Designing a minibinder against a DUF6876 family protein

The target is a DUF6876 family protein from Pseudomonadota.

Target sequence: MISTEDLRHELAHCTGSENWYKHSLTALVYTDGVKLFAEKAGAYWLLDIVGTEMLKLVRGDDRFASITMTVTEGNKVVIVARQVDANGDDVTTYTKPIEYTDCPVGEWKFFLINDGEQIVMLLISEY

Starting binder: MTIEEKIEKAKRFMKKEMDLTDEQAEEAKKRVKEYLEENGYDLKGNDLSMSEIKIIFLIEAKKL

Predicted starting complex, target first:
């Protein structure tokens, strides 16, 4: 199991993406950095959740969501999506607890962006 | 909501989500305004969505 520090170090040099990957069962597209995260943290299941349950969040008025996967001691997880509503206020649009992950403790952040042609999950540093 | 008002809301949101300092968020906001004005947008208009402004903010904040 990779440590939080080592995973953050590997992700830090993902400052752009050369390749774009299609999720096998959904319309989700993801970047090199998200792929690296999923491989190193054993977290391909997160991509399954995003692709099956969260794409609708960015098909409406706000096409830009922030996703946070918070892993605490005891390997428990909460996945939260945050967006901006029609009044310009921050809102939580998705919350899902997960009982177990091999992902290291920490907050792991992503963006989910619908550019009108594709819905892409990416690391904040990759845009 | 005007583009200028949306920029302020986007700054608050993106500052939190990208862990920016106050200084970084203000500088990114300044660059977003400059970019939009240079590209012919009226900041008192409403020709950009919140998500488009968040994307432009992200681009400018990354350059810092």
């Amino acid at each position: 199991m990779i440590s939080t520090e080592d995973l953050r170090h590997e992700l830090a040099h993902c400052t752009g993406s050369e390749n774009w990957y299609k999720h096998s069962l959904t319309a989700l597209v993801y970047t090199d950095g998200v792929k690296l995260f999923a491989e190193k943290a054993g977290a391909y299941w997160l991509l399954d959740i995003v692709g099956t349950e969260m794409l609708k969040l960015v098909r409406g008025d706000d096409r830009f969501a922030s996703i946070t996967m918070t892993v605490t001691e005891g390997n428990k997880v909460v996945i939260v999506a945050r967006q901006v509503d029609a009044n310009g206020d921050d809102v939580t649009t998705y919350t899902k607890p997960i009982e177990y992950t091999d992902c290291p403790v920490g907050e792991w952040k992503f963006f989910l962006i619908n550019d009108g042609e594709q819905i892409v999950m990416l690391l904040i540093s990759e845009y | 909501m005007t583009i200028e008002e949306k920029i302020e809301k986007a700054k608050r949101f993106m500052k939190k989500e990208m862990d920016l300092t106050d200084e970084q968020a203000e500088e990114a906001k300044k660059r977003v305004k400059e970019y939009l004005e240079e590209n012919g947008y009226d900041l008192k208009g409403n020709d950009l969505s919140m998500s488009e402004i968040k994307i432009i903010f992200l681009i400018e904040a990354k350059k810092l």

All structures and binding effects described here are computed, and none has been measured.

1. Q: What happens when the binder's third helix takes three swaps: Ser51 to Asp, Ile59 to Tyr and Lys62 to Val?

A: They are expected to reduce affinity, so the starting design remains the reference, the best design so far. Asp51 gains a salt bridge with target Arg63 but sits near the like-charged Asp62. Tyr59 only grazes target Tyr127, which Ile59 rested against. Val62 cannot make lysine's hydrogen bonds to the target backbone at Thr15, Ser125 and Tyr127. No single swap can be blamed.

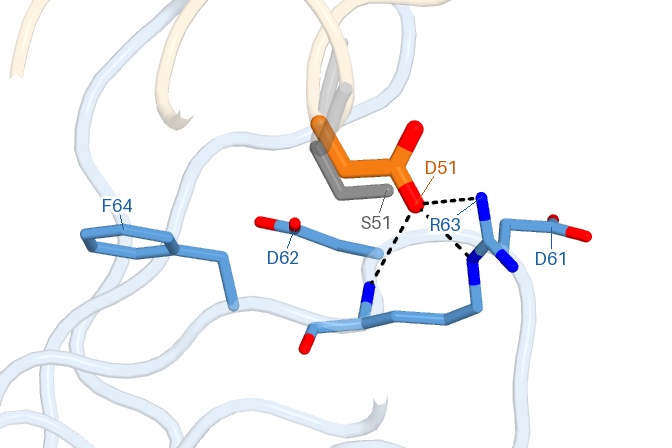
Ser51 to Asp near target Asp62, Arg63 and Phe64, with the old side chain gray, the new one orange and target residues blue. Dashes in these pictures mark polar contacts in a single prediction; the discussion ignores those that don't recur across predictions.

2. Q: What does Ile55 to Thr do in the binder's third helix?

A: It is predicted to be harmless but no better, and Ile55 stays. Isoleucine touches target Phe64, Ile113 and Tyr127, while the smaller, more polar threonine reaches only Tyr127. The lost contacts apparently contribute little.

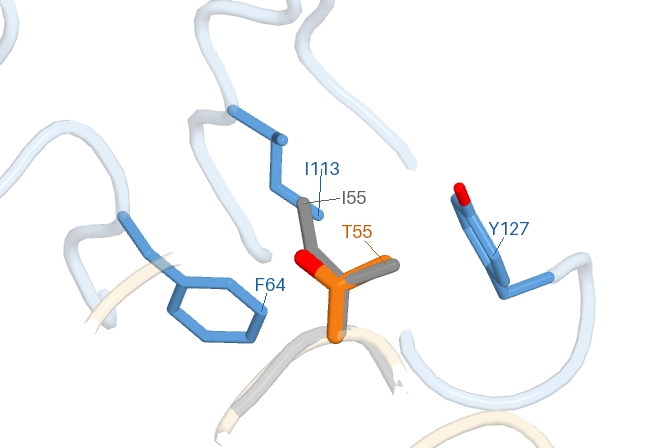
Ile55 to Thr beside target Phe64, Ile113 and Tyr127.

3. Q: How does the binder fare with Ser51 to Ile?

A: It is far less likely to bind, by the model, and the swap is dropped. Serine lies against target Arg63, but with isoleucine no reliable complex is predicted. A bulky, branched side chain may not fit so close to this target loop.

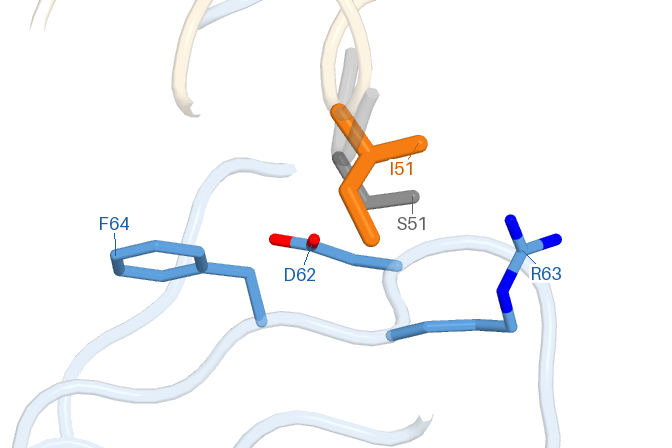
Ser51 to Ile near target Asp62, Arg63 and Phe64.

4. Q: What follows from Lys54 to Leu, in the binder's third helix?

A: This swap is computed to be unfavorable and is not kept. Leucine preserves contact with target Phe64 and Val84, but loses the salt bridge to Asp62 and the hydrogen bond to the Phe64 backbone. Binder Arg12 also loses its bridge to target Asp90. The site seems to need lysine's charged tip as well as its hydrocarbon stem.

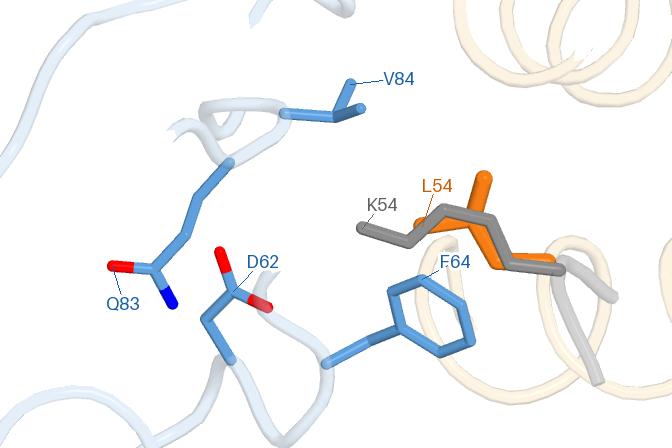
Lys54 to Leu among target Asp62, Phe64, Gln83 and Val84.

5. Q: In the binder's first helix, what is the effect of Lys9 to Gln?

A: It is expected to hurt, so Lys9 stays. Both side chains lie against target Gly88, and the contacts do not explain the result. One possibility is that a positive charge suits the nearby target Asp89 and Asp90.

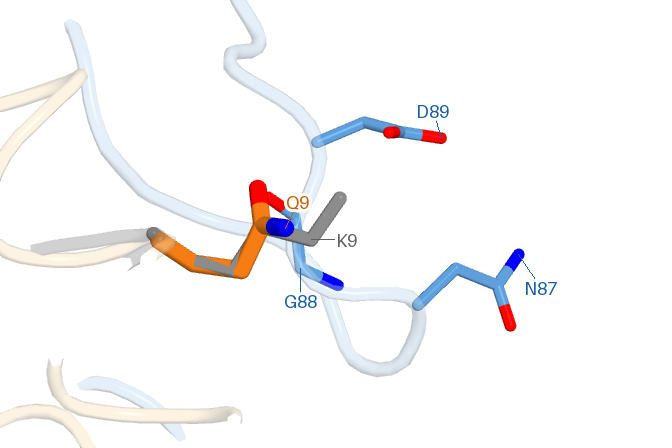
Lys9 to Gln beside target Asn87, Gly88 and Asp89.

6. Q: What about Phe13 to Ile, also in the binder's first helix?

A: The swap is predicted to be very harmful and is discarded. Phenylalanine spans target Phe64, Arg82, Gln83 and Val84, whereas the isoleucine variant finds no dependable placement. Being hydrophobic appears insufficient, and the broad, flat ring probably matters.

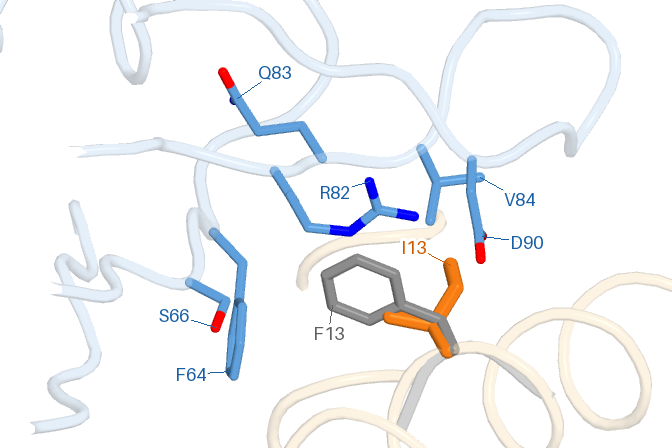
Phe13 to Ile, laid onto the earlier design's pose, among target Phe64, Arg82, Gln83 and Val84.

7. Q: How does Leu58 to Ile play out in the binder's third helix?

A: It is expected to reduce affinity sharply, and Leu58 is retained. Either isomer touches target Phe64, Phe111 and Tyr127, so the partners alone do not explain the loss. Elsewhere, binder Met18 loses touch with target Ile124. Isoleucine branches closer to the backbone, which may suit the helix or this aromatic patch poorly.

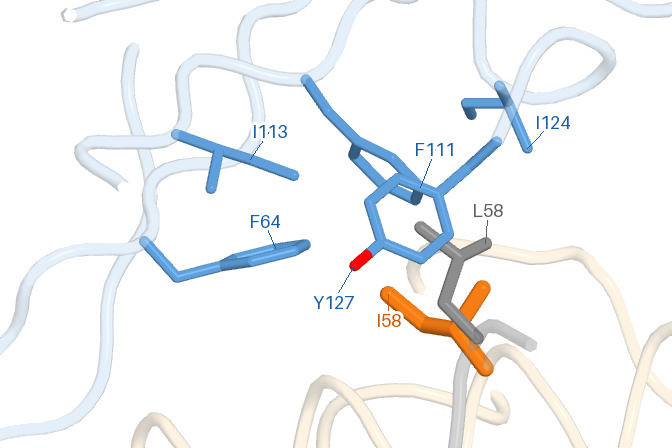
Leu58 to Ile facing target Phe64, Phe111 and Tyr127.

8. Q: What comes of the binder swap Ser51 to Ala?

A: It is expected to enhance affinity, and this design becomes the reference. Alanine keeps serine's contact with target Arg63, while binder Phe13 gains contact with target Ser66 and Asp90. Alanine is small and favors helices, which may explain why it fits where isoleucine does not.

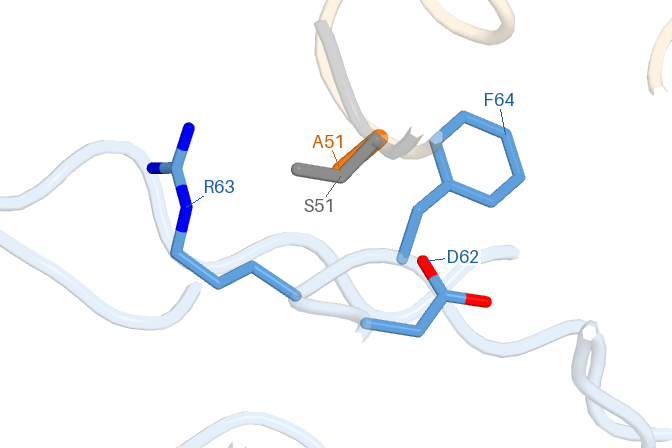
Ser51 to Ala near target Asp62, Arg63 and Phe64.

9. Q: What does Asp47 to Glu do in a binder loop?

A: It is computed to be neutral and is not adopted. Neither residue makes lasting contact with the target, and the negative charge is the same.

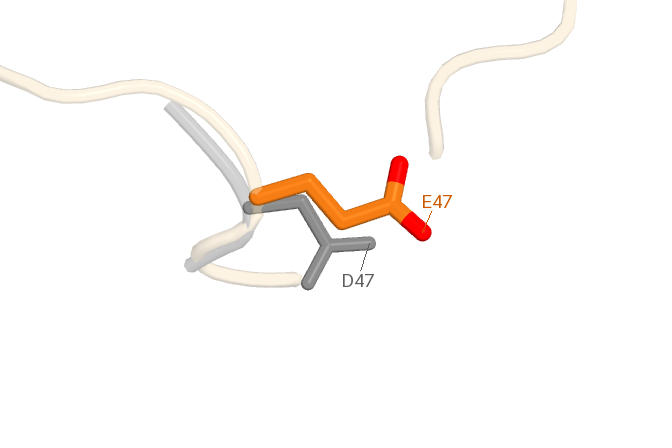
Asp47 to Glu, with no target residue close enough to be drawn.

10. Q: How does the binder respond to Lys16 to Arg in its first helix, with Ile55 to Lys and Ile59 to Lys in its third?

A: The combination is expected to help, and all three swaps enter the reference. Arg16 now rests against target Arg82, despite their like charges. Lys55 keeps isoleucine's contacts with target Phe64, Ile113 and Tyr127, presumably through its long stem, while Lys59 only brushes Tyr127. Binder Glu17 also gains contact with target Phe111. The credit cannot be divided among the swaps.

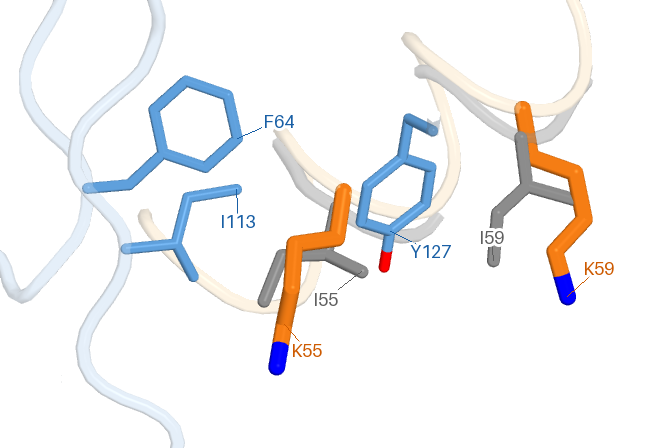
Ile55 to Lys and Ile59 to Lys beside target Phe64, Ile113 and Tyr127.

11. Q: What is the result of Glu17 to Asn in the binder's first helix?

A: Predicted affinity is about unchanged, and Glu17 stays. Asparagine retains the hydrogen bond to target Ser66 and the contact with Phe111, so a negative charge seems optional. Nearby, binder Arg16 replaces Arg12 as the salt-bridge partner of target Asp90, and binder Asp19 pairs with target Lys109.

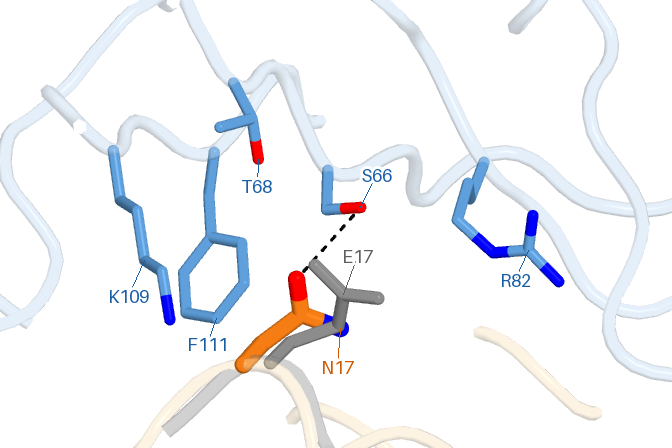
Glu17 to Asn near target Ser66, Arg82, Lys109 and Phe111.

12. Q: What happens with the binder swaps Arg16 to Lys, Glu17 to Arg and Ile59's successor Lys59 to Phe?

A: Together they are computed to be strongly unfavorable, and none is kept. Lys16 and Arg17 form salt bridges with target Asp90, while binder Arg12 loses its hold on target Gly88 and Asp90. Arg17 also presses against the like-charged target Arg82. Phe59 meets target Tyr127 more fully than lysine does. Crowded positive charge may be the cost, but no swap is isolated.

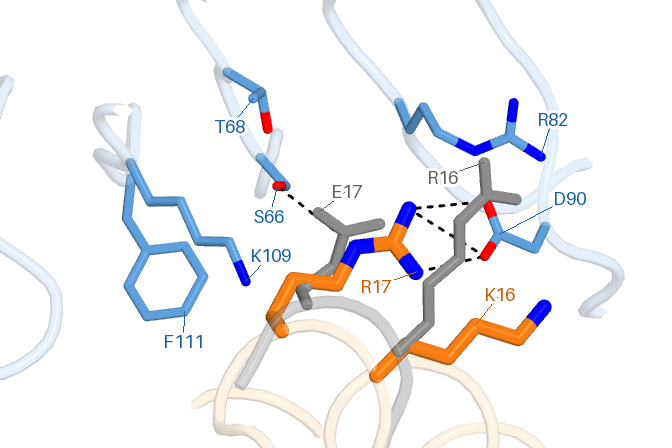
Glu17 to Arg and Arg16 to Lys near target Ser66, Arg82, Asp90 and Phe111.

13. Q: How does Arg12 to Lys fare in the binder's first helix?

A: It is predicted to make little difference, so the reference keeps Arg12. Lysine gives up the hydrogen bond to the target's Gly88 backbone and the salt bridge with Asp90. Binder Arg16 takes over that bridge and Glu17 forms one with target Lys109, which may compensate.

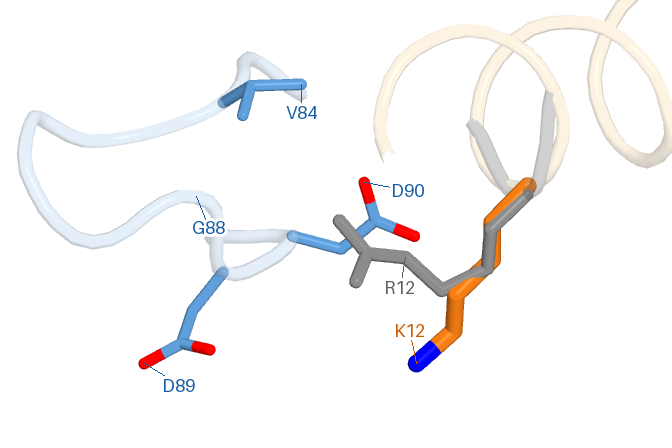
Arg12 to Lys beside target Gly88, Asp89 and Asp90.

14. Q: What does Lys62 to Asn do near the end of the binder's third helix?

A: The binder is more likely to bind, by the model, and Asn62 joins the reference. Lysine lies along target Tyr127 and hydrogen-bonds to the backbone of Thr15, Ser125 and Tyr127. Asparagine bonds instead to the backbone of Ile124 and Tyr127. Its short amide may match the target's chain end with less flexibility to lose.

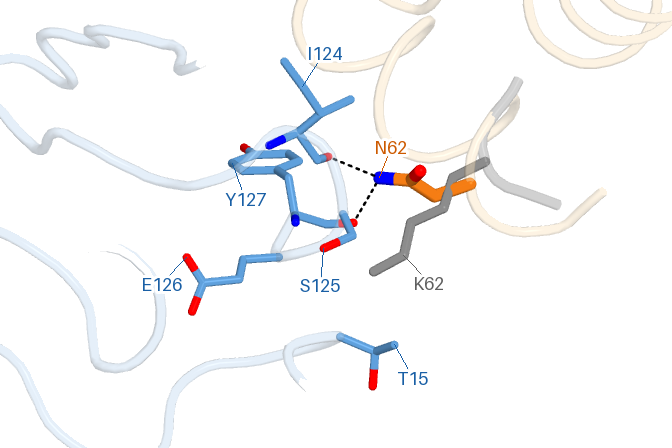
Lys62 to Asn near target Thr15, Ile124, Ser125 and Tyr127.

15. Q: What does the binder swap Leu58 to Ile do in this updated reference?

A: It is again predicted to be very harmful, and leucine stays. Position 58 still touches target Phe64, Phe111 and Tyr127, but binder Met14 and Glu17 lose contact with Phe111, and Ala51 with target Arg63. The altered branching may unsettle the surrounding fit.

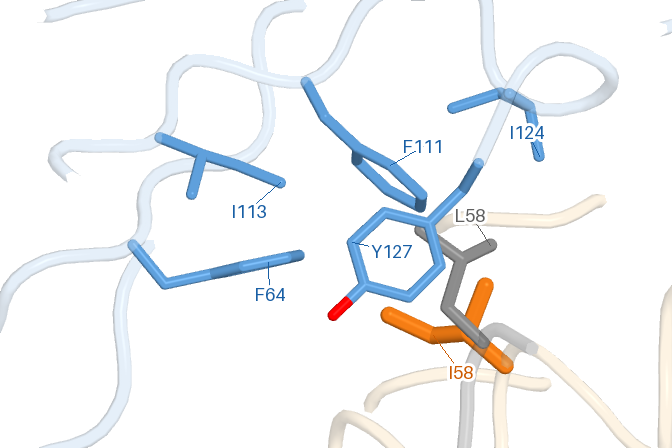
Leu58 to Ile among target Phe64, Phe111, Ile113 and Tyr127.

16. Q: What follows from the binder swap Phe13 to Lys?

A: It is expected to hurt greatly and is rejected. The ring contacts target Phe64, Arg82, Gln83, Val84 and Asp90, but lysine yields no convincing bound structure. Like isoleucine, it probably cannot cover the same surface, and it may also repel Arg82.

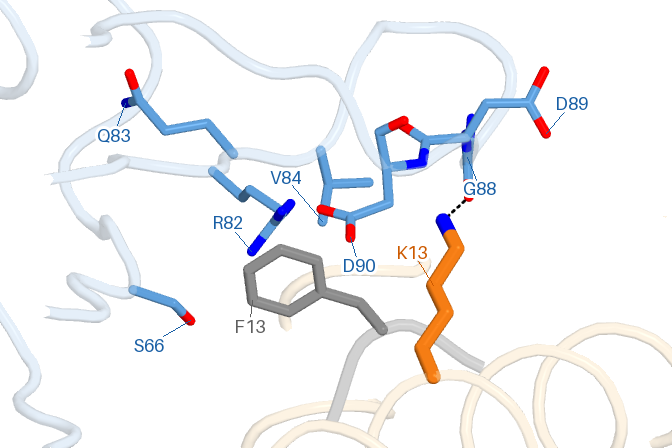
Phe13 to Lys near target Arg82, Gln83, Val84 and Asp90.

The best design overall comes from trial 14 and carries Lys16 to Arg, Ser51 to Ala, Ile55 to Lys, Ile59 to Lys and Lys62 to Asn. Its modelled interface is confident, and it is predicted to be far more likely to bind than the starting design.

Final binder: MTIEEKIEKAKRFMKREMDLTDEQAEEAKKRVKEYLEENGYDLKGNDLSMAEIKKIFLKEANKL

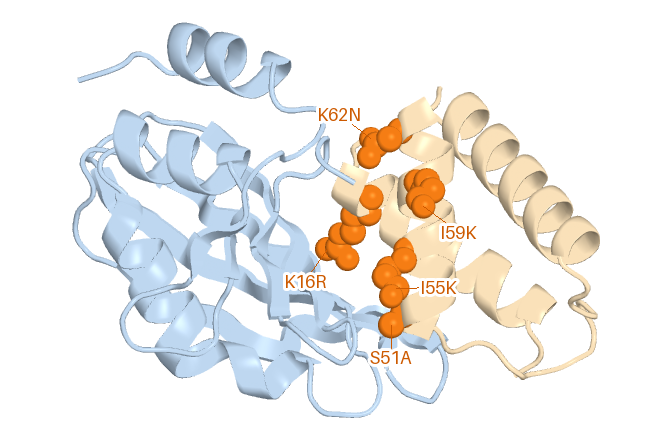
The final complex, with the target pale blue, the binder pale orange and side chains that differ from the start as orange spheres.

Against this target, the predictions favor a binder with phenylalanine at 13 and leucine at 58, covering the surface around target Phe64, Val84, Phe111 and Tyr127. Around these, they favor lysine at binder position 54 for target Asp62, lysine at 9 near target Gly88, a small alanine at 51 beside target Arg63, and asparagine at 62 for the target's terminal backbone. Binder positions 12, 17, 47 and 55 tolerate some change, while Arg16, Lys55 and Lys59 are supported only as a group.

The predictions argue against isoleucine at binder positions 13, 51 or 58, lysine at 13, and the uncharged replacements tried at 9 and 54. Arginine at 17 and aromatic residues at 59 are also suspect, though they appear only alongside other swaps.